The surface that the binder covers is a largely helical face of a tetratricopeptide repeat protein from Coprobacillaceae. It combines aliphatic and aromatic side chains with scattered charges, and an acidic loop lies at one edge. The binder is a 63-residue minibinder in which a short N-terminal loop leads into two helices.

Target sequence: MEADKNHLMDNDIFNFIDKALRDGYYSIKDPWASYYLGCLYYFERFNNVNYEKAFNYFSKEKHIGPSTVLLGECYFYGRGTEQNFEKAFFCLIQSALTDNSARSLYLLGDMYLNGYYVDKDIPEANDLYFHALEVADEEESSSETKAEIYERLGKVYLLRPKTLKHCTLLLRLSI

Starting binder sequence: MSFDPYKTADQGFDIVDDFADQFRALKKDPDATDEDVQDAKEDFIEAVAELSEFLSKLQKKLQ

Predicted complex (target, then binder):
């Protein structure tokens, strides 16, 4: 099947890419290389998932915005590290403040919705989800990111008393 | 302005896929030289450096 072939990578090609990025980080001092290396092991694109390596690479440079978002995910879900909602919260807050990330905003919403590390606060979760949607529309986020936000907005809607405001939410969910 | 780390990861993955396609084509070409392979590797390194420069500018703008 051609789809599987399109995502397969020969070991020698992968080894060159891994080495080139490591040389970029350690020899050329390109701090973005740690983010790229983390991504090679975090995402399933090339069938090389290793969350422990990904976590370690995302941790190497504290000032790479996208790495901070993905570190927050690692702590939130326990990927490559022990699940830790306190560390997830601080990563996600930093990311929301410095790079206005839709993913950080909706994961913060999850923390308030469920009371992870913070006191449960459904109105705050709802505000964070709507803020995440606004950001995701402006940055043209992936359809996966938008679907995650709409799913969460639907969950919050089901927790609220039925009002005229619920009709507006239902209209947005039809997207 | 903001950016989605999943979307920026895909931009890097597109550079990787382009290199992999070039490398596979060179392996199949009986006329390809070692210099042709080295040129493809250098093009990959340059593309990654350009992405790093773009991402650095974007991050400064967001801060």
């Amino acid at each position: 099947m051609e789809a599987d072939k399109n995502h397969l990578m020969d070991n020698d090609i992968f080894n060159f890419i891994d080495k080139a990025l490591r040389d970029g980080y350690y020899s050329i001092k390109d701090p973005w290389a740690s983010y790229y290396l983390g991504c090679l092991y975090y995402f399933e694109r090339f069938n090389n998932v290793n969350y422990e390596k990904a976590f370690n690479y995302f941790s190497k440079e504290k000032h790479i915005g996208p790495s901070t978002v993905l570190l927050g995910e690692c702590y939130f879900y326990g990927r490559g590290t022990e699940q830790n909602f306190e560390k997830a919260f601080f990563c996600l807050i930093q990311s929301a403040l410095t790079d206005n990330s839709a993913r950080s905003l909706y994961l913060l919403g999850d923390m308030y919705l469920n009371g992870y590390y913070v006191d449960k606060d459904i109105p705050e979760a709802n505000d964070l989800y709507f803020h995440a949607l606004e950001v995701a529309d402006e940055e043209e986020s992936s359809s996966e990111t938008k679907a995650e936000i709409y799913e969460r907005l639907g969950k919050v809607y089901l927790l609220r008393p039925k009002t005229l405001k619920h009709c507006t939410l239902l209209l947005r969910l039809s997207i | 302005m903001s950016f989605d780390p999943y979307k920026t990861a895909d931009q890097g993955f597109d550079i990787v896929d382009d290199f992999a396609d070039q490398f596979r084509a060179l392996k199949k070409d009986p006329d390809a030289t070692d210099e042709d392979v080295q040129d493809a590797k250098e093009d990959f390194i340059e593309a990654v450096a350009e992405l790093s420069e773009f991402l650095s500018k974007l991050q400064k703008k967001l801060q």

In the starting model, the binder's first helix runs from the target's P66, L70 and R103, past F43, R45 and F46, to I13, F16 and I17. The second helix returns across the target's F16, Y36 and W32. Each variant carries one mutation and is compared with the parent, the best design up to that point. All structures and outcomes are computed, and none is measured in an assay.

For F19→I, in the first helix, the predicted verdict on binding is strongly unfavorable. The parent's F19 lies against the target's I13, F16 and I17, whereas the variant cannot be placed on the target with confidence. Isoleucine is also hydrophobic, but it is smaller and branched near the backbone, so it probably cannot span this patch as the ring does.

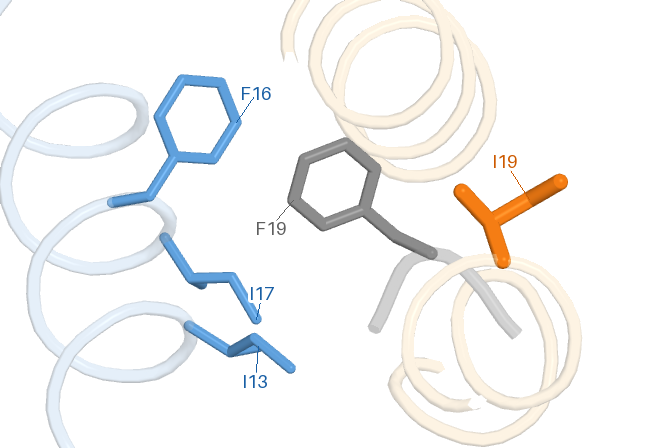
F19→I beside the target's I13, F16 and I17, with the old side chain in gray, the new one in orange and target residues in blue. The close-ups each come from a single predicted structure, whose polar contacts are dashed; the text follows the consensus of the predictions, so the two can differ.

Introducing M1→Y at the N-terminus is predicted to lower binding sharply. The methionine only grazes the target's D99, and the tyrosine variant has no reliable bound arrangement. So marginal a contact does not explain so large a loss.

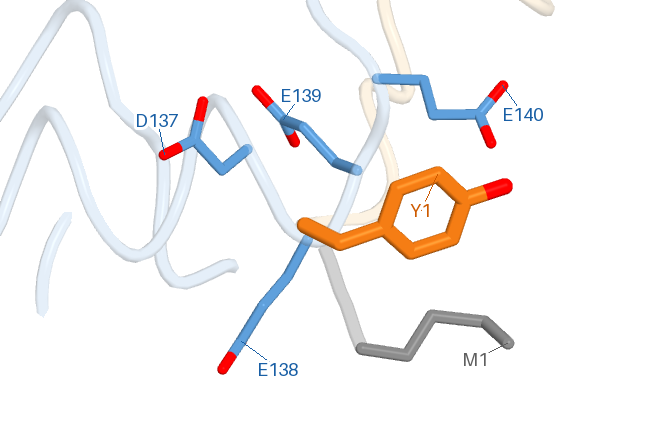
M1→Y laid onto the parent's pose, with the target's D137, E138, E139 and E140.

Predicted affinity after Q22→R, in the first helix, stands above that of the parent. Neither side chain makes a steady contact with the target, so the gain has no direct structural explanation. Arginine may favor the helix or offset some of the binder's negative charge. This variant becomes the parent.

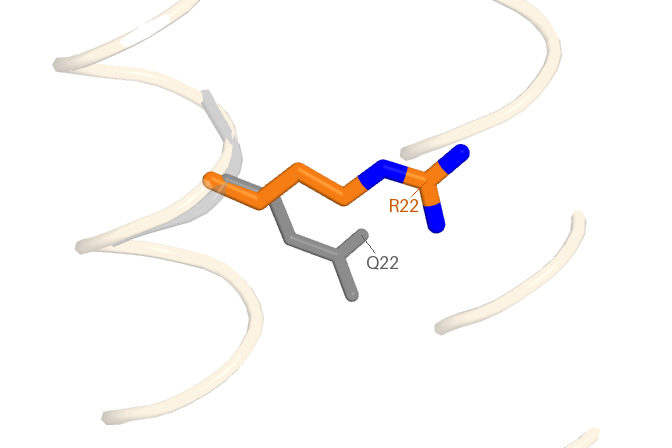
Q22→R, with no target residue near enough to be drawn.

With S2→K in the N-terminal loop, the computed verdict is unfavorable. The serine touches and hydrogen-bonds to the target's E139. Lysine gives up that bond, lies along the target's N100, V135 and E139, and forms a salt bridge with E138. An exposed ion pair may not repay the cost of immobilizing a long, flexible side chain.

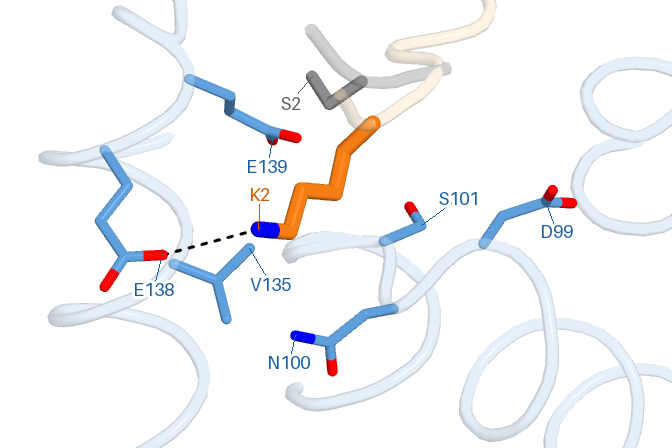
S2→K among the target's D99, N100, S101, V135, E138 and E139.

The mutation V48→L, in the second helix, is expected to weaken binding. Valine rests on the target's L21 and Y36, while leucine only brushes L21. The binder's T8 gains contacts, but its S52 loses a backbone hydrogen bond to the target's Y36 and its F19 leaves I13. The longer side chain apparently fits less well and disturbs the surrounding packing.

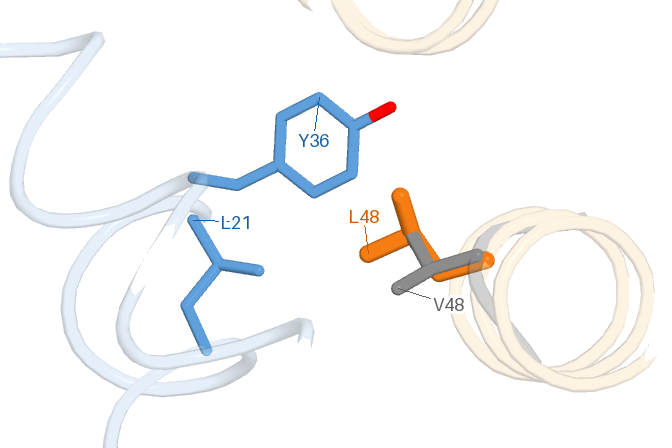
V48→L next to the target's L21 and Y36.

Modelled affinity after S2→D falls far below the parent's. Aspartate still touches the target's E139, but its hydrogen bond goes to S141 instead. A carboxylate beside this acidic loop is plausibly repelled. Since lysine also does worse, charge alone cannot be the explanation, and a small, neutral residue seems to suit the position.

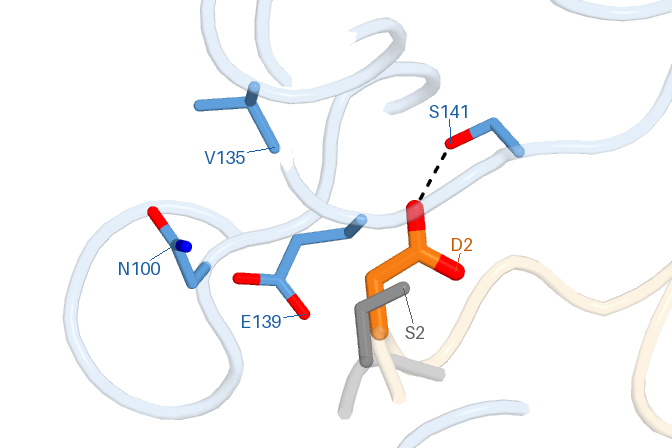
S2→D with the target's N100, V135, E139 and S141.

Turning to L62→Q, near the end of the second helix, the prediction is strongly unfavorable. Leucine makes only glancing contact with the target's T98 and D99, and glutamine makes no steady contact. Elsewhere, despite some new contacts, the binder's Y6 loses its hydrogen bond to the target's E73, and its F19 and A20 lose I13. These distant changes suggest that leucine helps hold the binder's helices in position.

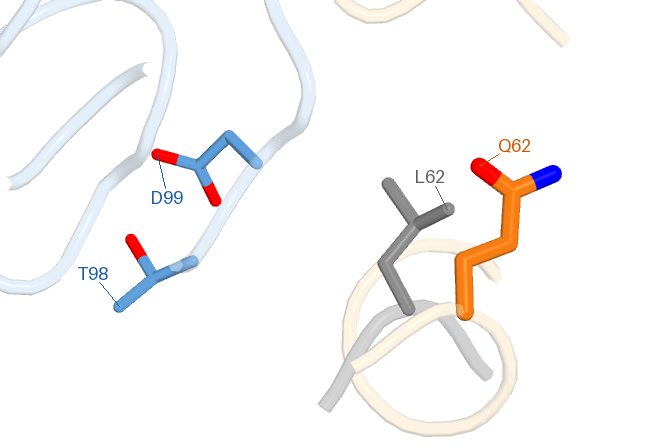
L62→Q near the target's T98 and D99.

Introducing R24→Q late in the first helix reduces predicted binding greatly. Arginine packs against the target's I13, whereas glutamine meets M9 and the whole binder shifts. Its F13 leaves the target's F43 and gains Y36, and its F3 leaves W32. The long aliphatic stem of arginine may help to fix this end of the helix.

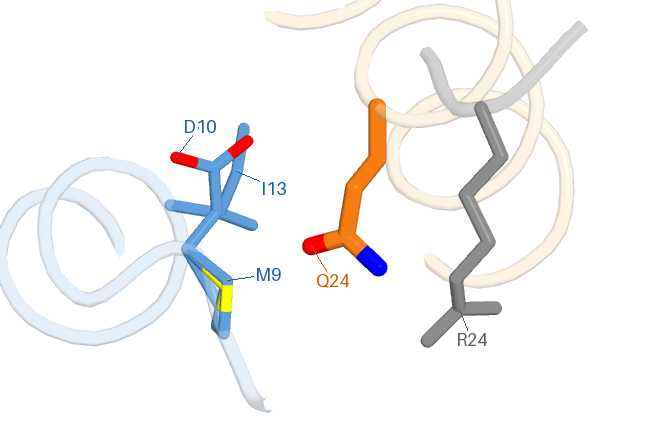
R24→Q with the target's M9, D10 and I13, the parent laid onto the new pose.

Computed affinity after L55→M, in the second helix, is about level with the parent's. Leucine touches the target's W32 and Y36, and methionine keeps only W32. The binder loses salt bridges to the target's R45 and D12 but gains packing on L40, M9 and F16. These changes may roughly cancel, and the mutation is not carried forward.

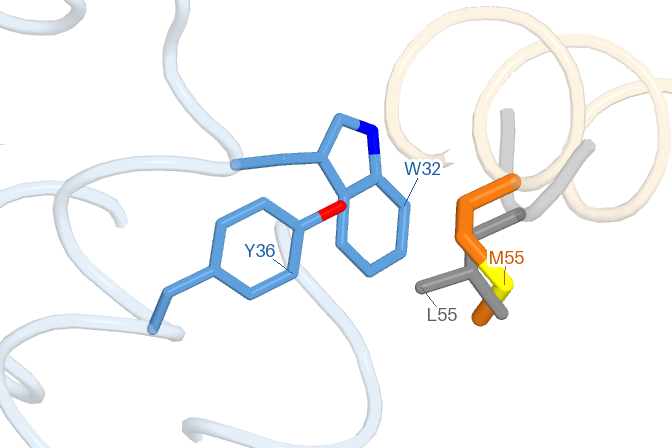
L55→M against the target's W32 and Y36.

For K41→M, earlier in the same helix, the modelled outcome is strongly unfavorable. Lysine lies on the target's F16, but methionine makes no lasting contact. The binder's V48 also loses the target's L21 and Y36, and its S52 loses the backbone bond to Y36. Lysine can cover a ring with its stem while its charge stays in water, which may be why a more hydrophobic residue is no substitute.

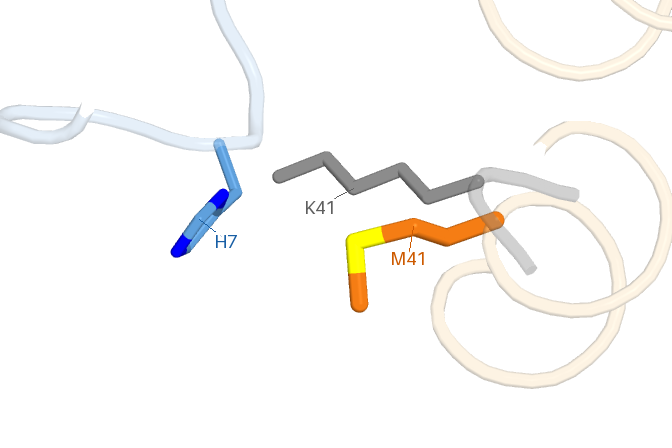
K41→M with the target's H7, the parent laid onto the new pose.

The mutation Q59→G, late in the second helix, is predicted to cut binding severely. Glutamine rests on the target's W32 and hydrogen-bonds to the backbone of H63 and G65. Glycine retains only a trace of the W32 contact, and the binder shifts, its F13 leaving the target's F43. Removing the side chain probably releases an anchor, and glycine also tends to destabilize helices.

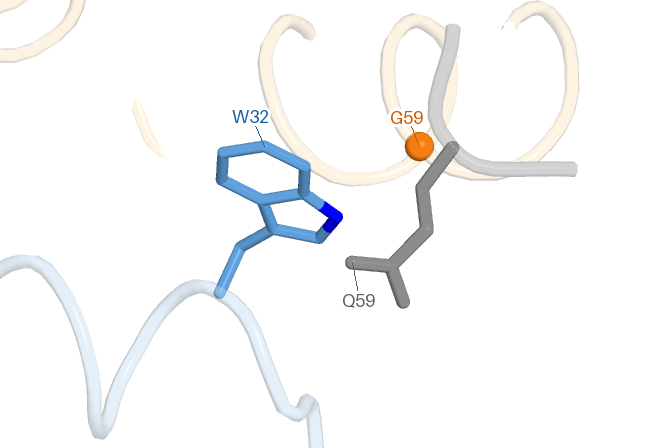
Q59→G beside the target's W32, the parent laid onto the new pose.

Expected affinity after Q59→F lies far below the parent's. The ring only skims the target's W32, G65 and D99, and it cannot replace the amide's hydrogen bonds. The binder's F3 also loses the target's W32, and its K27 loses the salt bridge to D12. Bulk alone does not appear to satisfy this site.

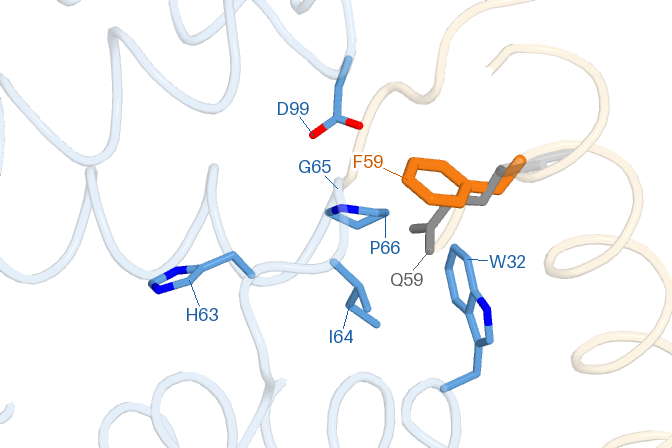
Q59→F with the target's W32, H63, I64, G65, P66 and D99.

Looking at F3→L in the N-terminal loop, the predicted verdict is favorable. Phenylalanine touches the target's W32 and P66, while leucine keeps only P66. Hydrogen bonds from the binder's S2 to the target's E139 and from its A9 backbone to Y35 also disappear. The contacts thus do not explain the gain, though a smaller hydrophobic residue may settle more easily against the proline. This variant, carrying Q22→R and F3→L, becomes the parent.

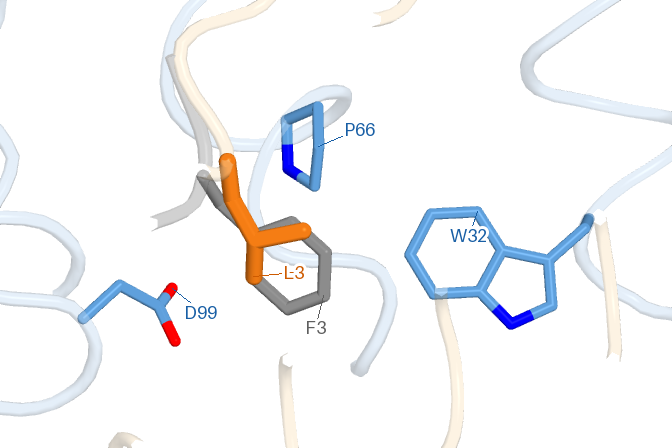
F3→L near the target's W32, P66 and D99.

Introducing T8→N early in the first helix is expected to lower binding drastically. The parent's threonine hydrogen-bonds to the target's Y35, and the variant yields no dependable placement. Asparagine is polar too, but its different reach and lack of a methyl group may prevent the same fit.

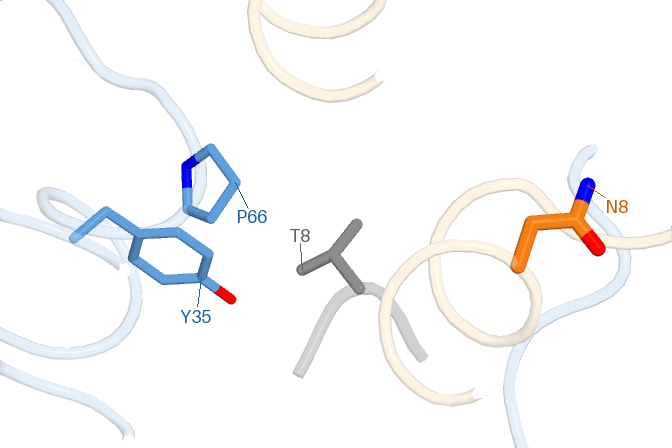
T8→N laid onto the parent's pose, with the target's Y35 and P66.

Predicted affinity after Q59→N stands far below that of the parent. Asparagine makes neither of glutamine's bonds to the target's H63 and G65, and only grazes W32, G65 and D99. The binder's S2 regains its bond to the target's E139, but its S52 loses its bonds to Y36. Together with the glycine and phenylalanine variants, this suggests that the site needs both an amide and the length to deliver it.

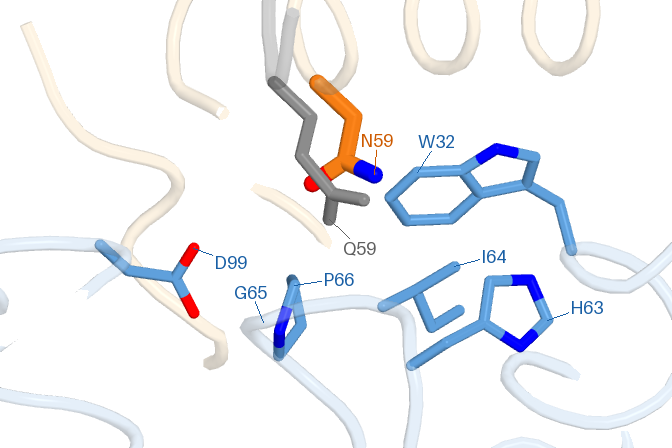
Q59→N with the target's W32, H63, I64, G65, P66 and D99.

For Y6→L, near the start of the first helix, the computed verdict is unfavorable. Both residues pack against the target's F43 and R103, but only tyrosine hydrogen-bonds to R103. The binder's D4 also loses its bond to the backbone of the target's S142 and comes close to the like charge of E139. Tyrosine probably helps to position the neighboring loop as well as filling space.

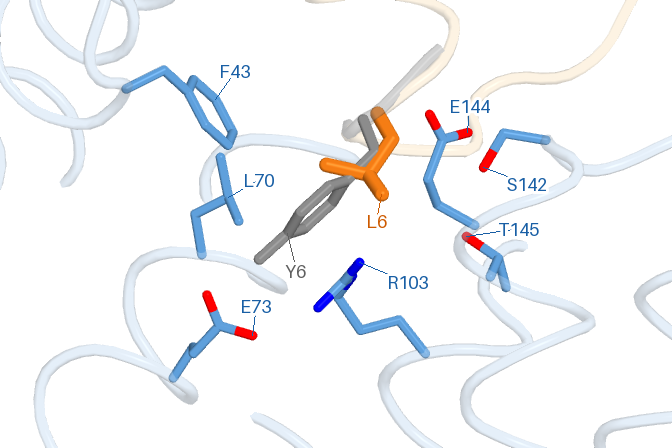
Y6→L among the target's F43, L70, E73, R103, S142, E144 and T145.

The mutation A20→K, in the first helix, leaves predicted binding essentially intact. Alanine and lysine both touch the target's I13, so the lysine stem presumably stands in for the methyl group while its charge remains solvated. The parent is retained.

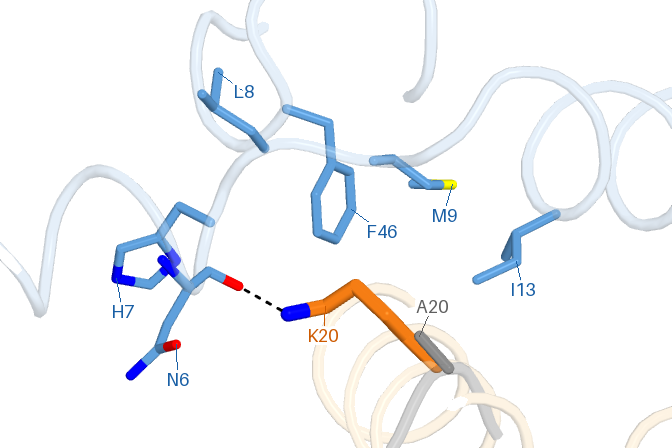
A20→K with the target's N6, H7, L8, M9, I13 and F46.

The best design overall carries Q22→R and F3→L, and it is predicted to bind far better than the starting design, with a confidently modelled interface.

Final binder sequence: MSLDPYKTADQGFDIVDDFADRFRALKKDPDATDEDVQDAKEDFIEAVAELSEFLSKLQKKLQ

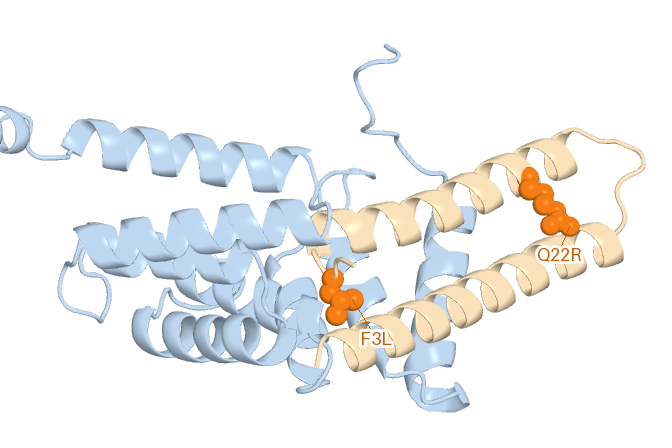
The final complex, with the target in pale blue, the binder in pale orange and the side chains that differ from the start as orange spheres.

Against this target, the predictions favor closely fitted nonpolar packing held by well-placed polar groups. On the binder, they favor an aromatic ring at position 19 over the target's I13, F16 and I17, a compact valine at 48 against L21 and Y36, and long, positively charged residues at 24 and 41 along I13 and F16. They also favor tyrosine at 6 for the target's R103, threonine at 8 for Y35, and glutamine at 59 for W32 and the backbone of H63 and G65. The final model further rests on the binder's P5, F13 and F44, on its S52 and S56 beside the target's W32, and on its D10, D14 and D17 around the target's R45, although none of these is varied here.

At the margins, the predictions prefer serine at binder position 2, leucine at 3 and arginine at 22, and they tolerate lysine at 20 and methionine at 55. They weigh against a charge at position 2, especially a negative one, against shortening or replacing the amide at 59, and against assuming that a similar or more hydrophobic side chain will fit equally well. They also caution against treating lightly engaged residues as free to change, since replacing the binder's M1 with tyrosine or its L62 with glutamine carries a large predicted cost.